Sequence variants of a nanobody against a GLPGLI family protein

The target was a GLPGLI family protein from Capnocytophaga.

Target sequence: MNRNLLSLLFFIISLSAFSQNYQVIYKTEVNINNLKNIKDPIIKNNVESKLKAKRSHRFQLLVAGDKAVYSFYEQMLPEGIQLPKVERFYYKGNQVIAEREGVFVKYDLNHHQWTITDDSVTINGYVCYRAFTKRPHLIEALGDEEQEMEAWFCPDFPVKYGPEDFFGLPGLVLVARTKGATSSLVVEKIIPLKSAPQLKFPKIDKTFTPEEYKVFVNKEVNEFLEKLK

Starting nanobody, numbered sequentially along the chain: EVQLVESGGGLVQPGGSLRLSCAASGFTISFYYMSWVRQAPGKGLEWIGRIEPDGSIKYNPSLESLVTISRDNSKNTLYLQMNSLRAEDTATYYCARRDPDPEKNRISMIYWGQGTTVTVSS

The predicted pose of the binder on its target:
Amino acid sequence: MNRNLLSLLFFIISLSAFSQNYQVIYKTEVNINNLKNIKDPIIKNNVESKLKAKRSHRFQLLVAGDKAVYSFYEQMLPEGIQLPKVERFYYKGNQVIAEREGVFVKYDLNHHQWTITDDSVTINGYVCYRAFTKRPHLIEALGDEEQEMEAWFCPDFPVKYGPEDFFGLPGLVLVARTKGATSSLVVEKIIPLKSAPQLKFPKIDKTFTPEEYKVFVNKEVNEFLEKLK
Amino acid sequence: EVQLVESGGGLVQPGGSLRLSCAASGFTISFYYMSWVRQAPGKGLEWIGRIEPDGSIKYNPSLESLVTISRDNSKNTLYLQMNSLRAEDTATYYCARRDPDPEKNRISMIYWGQGTTVTVSS
């Protein structure tokens, strides 16, 4: 068997090993460089305390072929701690639905305009590539400002899934960071599953487009402030 | 509990100056993005600017020459200095707190004061 034929066989086997069912666990990691800029010790201690609480949180992405669900990983929540309000993401076909602020927002998986770079790193034994994009703030009353999103994705998992809003790359997102944030979402482990996991999709009767959601959010802020008067 | 209380509003003549205060309790203002927002009668909300935890300040470009945002961390208070006031500056002025974590860009994560009213009238 020649070298080129053996290399091709290896490649095919690797791809089929990643195509089925698995659980991804994400954790929160501290962005140390952002902490070094905090000089006041009282402020620094409060930021560190908030980050300590965040480090106990885990998030999961359950993958069943062309479907997936991203949510808080409740099995790791310490006893007596109330479930935090976190957004859930439901992947089906070429769409993802985000559960935000009591409503559902539907995105095309290609919604983000990612720029993929040649930068690579090995994360948990997987070669990952850096990508970035920008998204606008949704709440106009706080100023229009683009948020820079950065992700490291692994093409060995040929899905367009990731944690939270970090979707649409040609591979599973293993590291997700918004510029200026004190923490990042980082893969802790990827667990192969023997069979398709049971995915908990809610009944979704109504969805917003991203544009409709922006209108809804700004209307909700305005109505809240009118009630204060 | 988290509380924001604006003060310093009132009646002022055109061309005058005014300093608004936002007293915070239940949290430390230098941990958060602290913003000023205003709403003129019958109009939508208008962002004025914000101060970030590292002390950097960003302004609405249309207002940048007219306002100055500052904070006093020892008093846990945010300030808005307004100069050369005009009739169109008549509004209710609000301060708001937002978590500096960009992942917390949600309306449920924003805390608002009750506002202070500025009337610019000749």
């Amino acid at each position: 068997m020649n070298r080129n034929l053996l290399s091709l066989l290896f490649f095919i086997i690797s791809l089929s090993a990643f195509s089925q069912n698995y659980q991804v666990i994400y954790k929160t990691e501290v962005n140390i460089n952002n902490l070094k800029n905090i000089k006041d010790p009282i402020i620094k201690n409060n930021v560190e305390s908030k980050l300590k609480a965040k480090r106990s949180h885990r998030f999961q992405l359950l993958v069943a072929g062309d479907k997936a669900v991203y949510s808080f990983y409740e099995q790791m929540l310490p006893e007596g701690i109330q479930l935090p309000k976190v957004e859930r993401f439901y992947y089906k076909g070429n769409q993802v639905i985000a559960e935000r602020e009591g409503v559902f927002v539907k995105y095309d998986l290609n919604h983000h305009q990612w720029t993929i770079t040649d930068d690579s790193v090995t994360i948990n034994g997987y070669v990952c590539y850096r990508a970035f994009t920008k998204r606008p703030h949704l709440i106009e009353a706080l100023g229009d400002e683009e948020q820079e999103m950065e992700a490291w994705f692994c093409p060995d998992f040929p899905v367009k899934y990731g944690p939270e809003d970090f979707f649409g790359l040609p591979g599973l997102v293993l590291v997700a960071r918004t510029k200026g944030a004190t923490s990042s979402l980082v893969v802790e482990k990827i667990i192969p599953l023997k069979s398709a996991p049971q995915l908990k999709f809610p009944k979704i009767d109504k969805t917003f487009t991203p544009e409709e959601y922006k209108v809804f959010v700004n209307k909700e802020v305005n109505e809240f402030l009118e009630k204060l008067k | 509990e988290v509380q924001l209380v604006e003060s310093g509003g009132g009646l002022v003549q055109p061309g005058g100056s005014l300093r608004l205060s936002c007293a915070a309790s239940g949290f430390t203002i230098s941990f958060y993005y602290m913003s000023w927002v205003r709403q003129a009668p019958g109009k939508g909300l208008e962002w004025i600017g914000r101060i970030e935890p590292d002390g950097s300040i960003k302004y609405n470009p249309s207002l940048e020459s007219l306002v100055t945002i500052s904070r006093d961390n020892s008093k846990n208070t945010l300030y808005l200095q307004m100069n050369s006031l005009r009739a169109e500056d008549t509004a209710t002025y609000y301060c708001a707190r937002r978590d500096p974590d960009p992942e917390k860009n949600r309306i449920s994560m924003i805390y608002w004061g009750q506002g202070t009213t500025v009337t610019v009238s000749s």

All structures and binding effects here were computed, and none was measured experimentally.

The first variant was F31Y in CDR1, where the phenylalanine lay against target I42, I43 and N46. In the complex, this swap was predicted to be roughly affinity-neutral. The tyrosine rested on target V47 instead, so either aromatic ring seemed acceptable beside this helical stretch. The starting design remained the baseline.

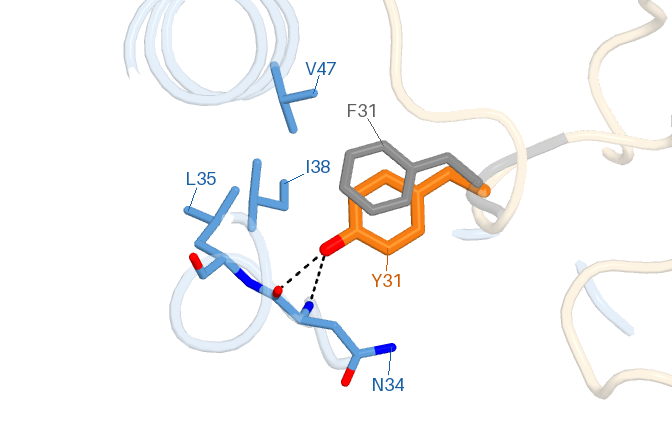
F31Y near target N34, L35, I38 and V47, with the old binder laid onto the new pose, the old side chain gray, the new one orange and target residues blue. The close-ups each come from a single predicted structure, whose polar contacts are dashed; the discussion ignores those that don't recur across predictions.

Next came I110Y in CDR3, replacing an isoleucine that sat against I139 and L142 of a target loop. Introducing it was predicted to lower binding. The tyrosine reached the same two residues, but binder N105 and I107 lost their packing against target H137 and E101, respectively. The larger ring probably fitted this aliphatic patch less well.

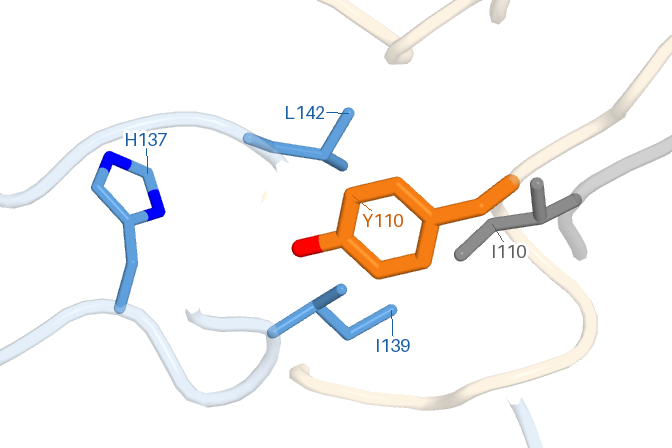
I110Y beside target H137, I139 and L142.

I110F replaced the same isoleucine, over target I139 and L142, with a ring lacking the hydroxyl. The model suggested that this left affinity lower than the baseline's. No reliable pose emerged, but the result argued that tyrosine's hydroxyl had not been the only problem.

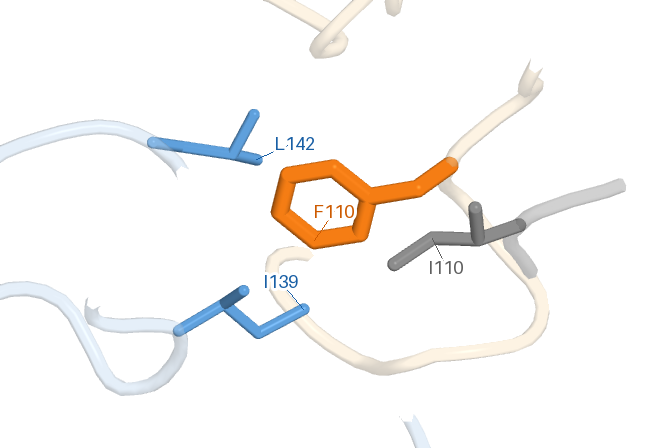
I110F beside target I139 and L142.

I110W put the largest aromatic side chain in place of that contact with target I139 and L142. It was computed to be a strongly affinity-reducing change. Again the binder could not be placed with confidence. All three rings had fared worse than isoleucine, which suggested limited room here.

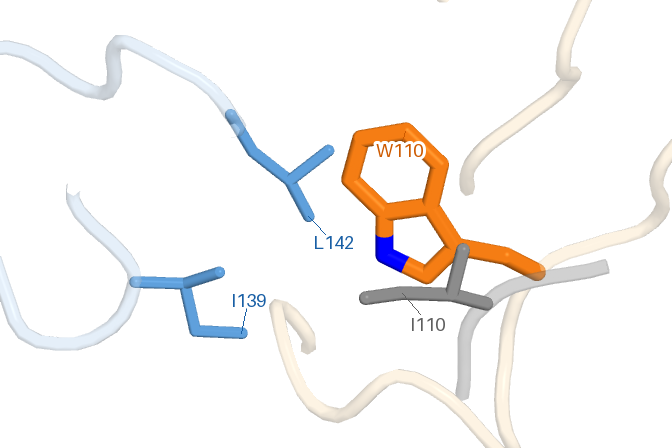
I110W with target I139 and L142.

Still on the starting design, K104P replaced a CDR3 lysine that only grazed target K54. The swap was predicted to raise binding, and it became the baseline. The pose shifted, the proline settled against target Q147, and binder F31, R98 and D101 picked up packing with target V47, L142 and A181, respectively. Shedding a long, charged side chain that contributed little may have let the loop seat better.

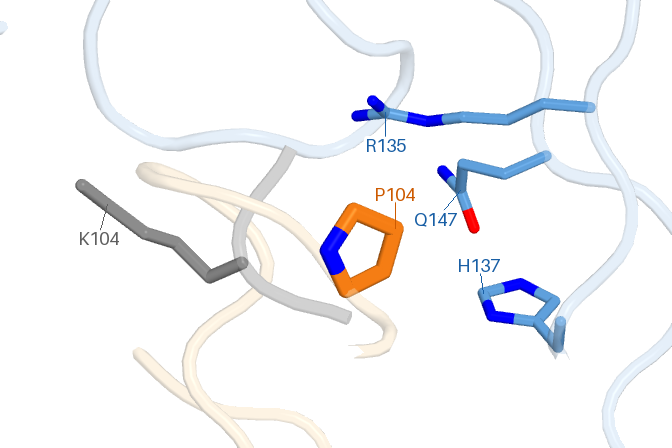
K104P near target R135, H137 and Q147, with the old binder laid onto the new pose.

S35M+R50E changed a CDR1 serine that just brushed target L142 and a CDR2 arginine that formed a salt bridge with target D144. Modelled affinity ended up lower than before, and the pair was dropped. In a shifted pose the methionine packed against L142, but the glutamate found no stable partner, and binder W47 lost its hydrogen bond to the L142 backbone. Reversing a charge beside an acidic target loop was a plausible cause, although neither swap was tested alone.

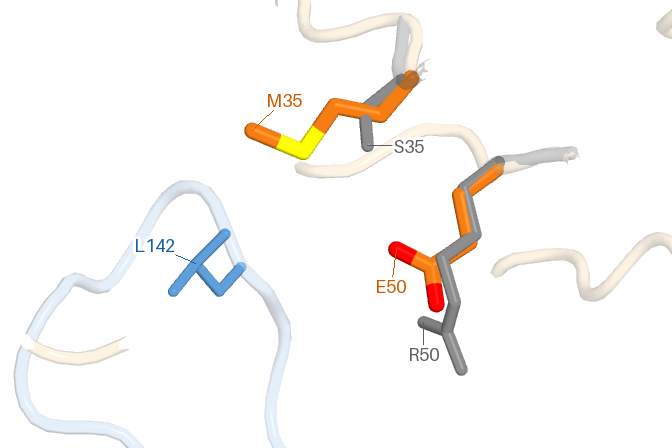
S35M+R50E near target L142, with the old binder laid onto the new pose.

T28S+S108Y altered a CDR1 threonine at the fringe of target I38, I43 and V47, and a CDR3 serine that hydrogen-bonded to target E101 through both backbone and side chain. This variant was predicted to be affinity-reducing. Binder S28 touched target I38, while Y108 leaned on E101 without either hydrogen bond, and salt bridges to target D144 and R135 disappeared. The lost polar contacts may have mattered, but the two swaps' effects could not be separated.

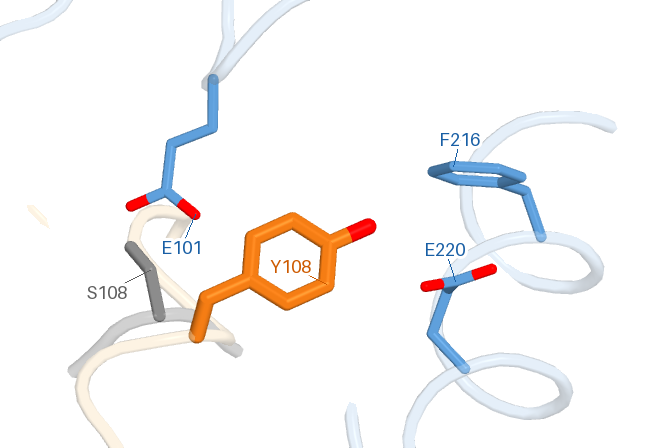
S108Y beside target E101, F216 and E220.

I107Y exchanged a CDR3 isoleucine nestled among target E101, I139, V217, E220 and V221. Introducing it was predicted to strengthen binding, and it joined K104P in the baseline. The tyrosine kept the backbone hydrogen bond to E101 and lay against that residue and F216, V217 and E220 of a target helix. A broad ring with a polar tip probably suited this mixed hydrophobic and acidic surface.

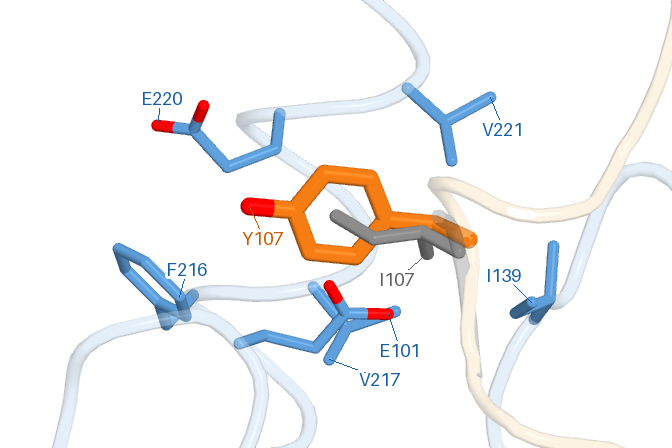
I107Y among target E101, I139, F216, V217, E220 and V221.

N105G+Y107I took that tyrosine off the helix again and removed a CDR3 asparagine that hydrogen-bonded to the backbone of target P136 and L138. The model put affinity below the baseline's, so neither swap was kept. The glycine made only glancing contact, and the isoleucine regained target I139 but did not reach F216. Losing the tyrosine was a likely contributor, given the preceding variant, while the glycine's share was unclear.

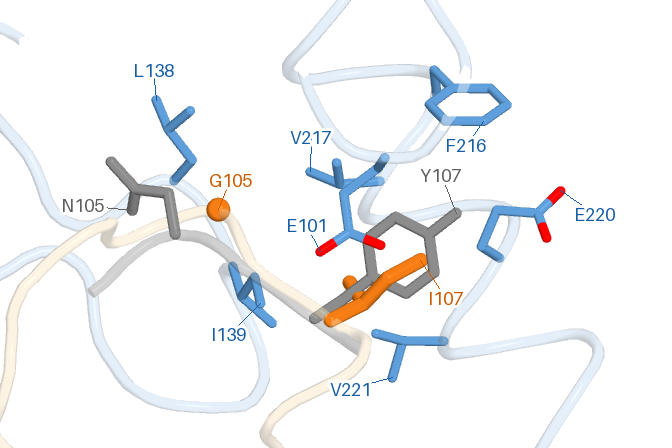
N105G+Y107I with target E101, L138, I139, F216, V217, E220 and V221.

I110F was then tried on the baseline carrying P104 and Y107, where the isoleucine still contacted target I139 and L142. Here it was computed to reduce affinity sharply. No dependable pose was found, so the changes elsewhere in CDR3 had apparently made no room for a ring.

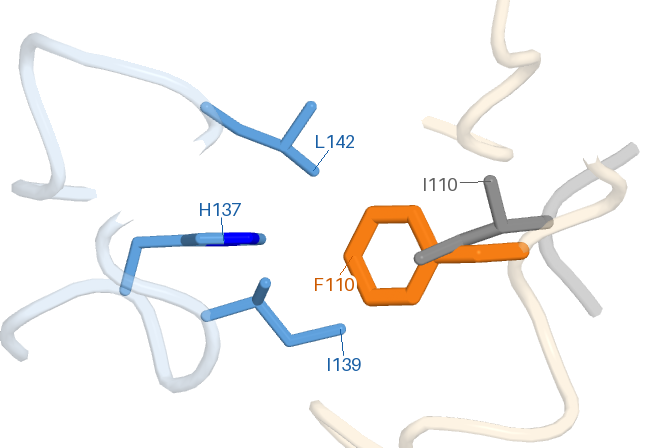
I110F near target H137, I139 and L142.

P104G+S108T replaced the proline, now resting on target R135, H137 and Q147, and the serine bonded to target E101. The pair was predicted to leave binding about intact, and the baseline stood. The glycine had no lasting contact, while the threonine kept a side-chain hydrogen bond to E101. Unless the swaps offset each other, proline's ring was dispensable at 104 and a second small hydroxyl residue could serve at 108.

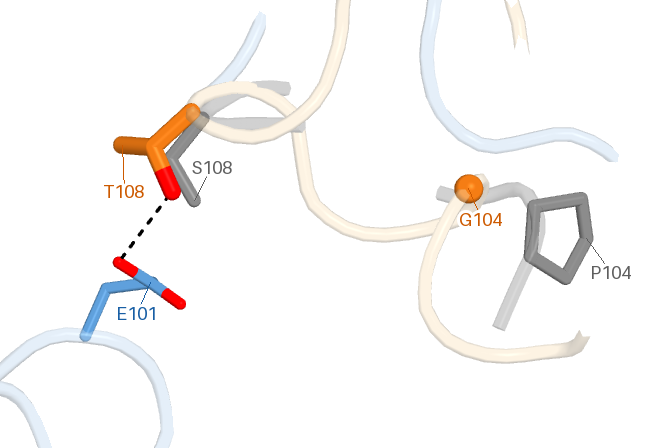
P104G+S108T near target E101, with the old binder laid onto the new pose.

D101E lengthened a CDR3 aspartate that formed a salt bridge with target K54 and hydrogen bonds with target T182 and S183. The model suggested that this left affinity lower than before. The glutamate held on to K54 and T182 but lost the bond to the S183 backbone, and binder P104 came away from target R135 and H137. With charge unchanged, the extra methylene probably spoiled a close geometric fit.

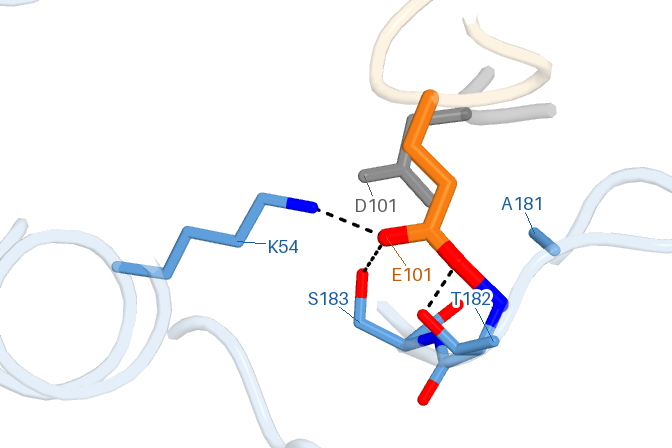
Binder D101E beside target K54, A181, T182 and S183.

P102D+N105G replaced a CDR3 proline whose backbone hydrogen-bonded to target R135, along with the asparagine lying against target H137 and L138. The variant was predicted to be affinity-enhancing and became the baseline. The aspartate hardly met R135, but the glycine backbone hydrogen-bonded to target Y213, binder T28 gained packing against target I43 and V47, and binder R50 bonded to the backbone of target L142. A more flexible loop may have allowed this rearrangement, though neither swap could be credited alone.

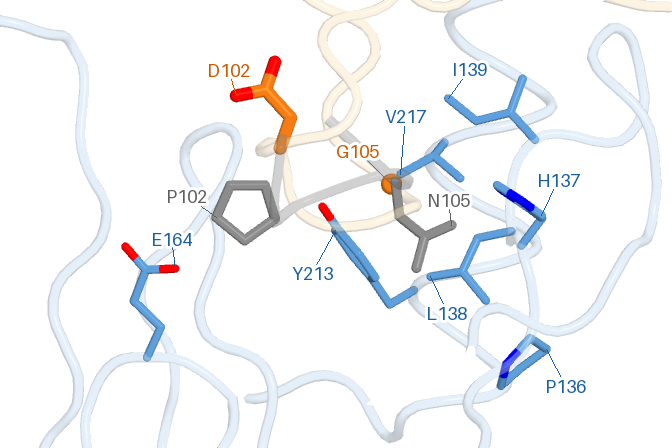
P102D+N105G with target P136, H137, L138, I139, E164, Y213 and V217.

P104K restored the lysine where proline now lay along target R135, P136, H137 and L138. Introducing it was predicted to lower binding greatly. The lysine formed salt bridges with target E87, E164 and D165, so its own contacts did not explain the result. Elsewhere, binder T28 lost its packing and binder E103 traded one acidic neighbour for another, hinting that accommodating the lysine disturbed the wider fit.

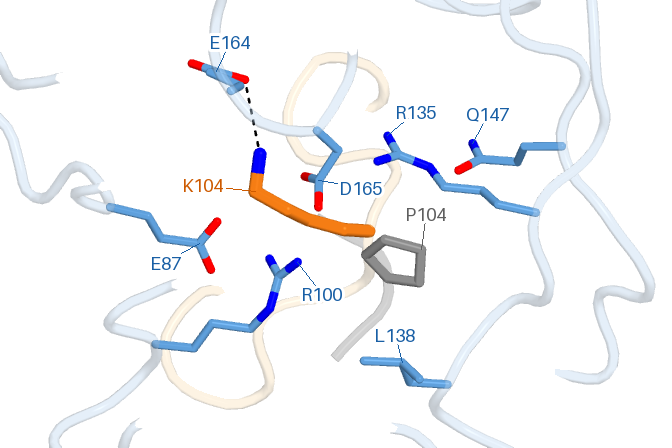
P104K among target E87, R100, R135, L138, Q147, E164 and D165.

The best design overall carried P102D+P104+N105G+I107Y, with the proline coming from K104P. It was predicted to bind far better than the start, and its interface was modelled with confidence.

Final sequence: EVQLVESGGGLVQPGGSLRLSCAASGFTISFYYMSWVRQAPGKGLEWIGRIEPDGSIKYNPSLESLVTISRDNSKNTLYLQMNSLRAEDTATYYCARRDPDDEPGRYSMIYWGQGTTVTVSS

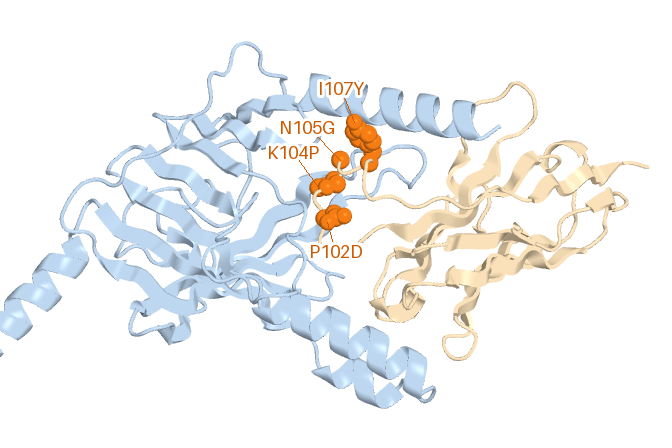
The final complex, with the target pale blue, the binder pale orange and side chains that differ from the start as orange spheres.

Overall, the predictions favored a binder that covered target A141, L142, F224 and L225 with the hydrophobic framework residues V37, L45, W47 and W112, none of which was varied, and made most of its other contacts through CDR3. In that loop they favored a short acid at 101 for target K54, T182 and S183, tyrosine at 107 against the target helix, a small hydroxyl side chain at 108 for target E101, and isoleucine at 110 over target I139 and L142. Proline suited binder position 104, with glycine tolerated alongside S108T, and D102 and G105 were favored as a pair. Arginine at binder position 50 complemented the acidic target loop around D144 and E145. The predictions argued against aromatic rings at 110, lysine at 104 and glutamate at 101, and, less certainly because they came in paired swaps, against an acid at 50 or a bulky ring at 108.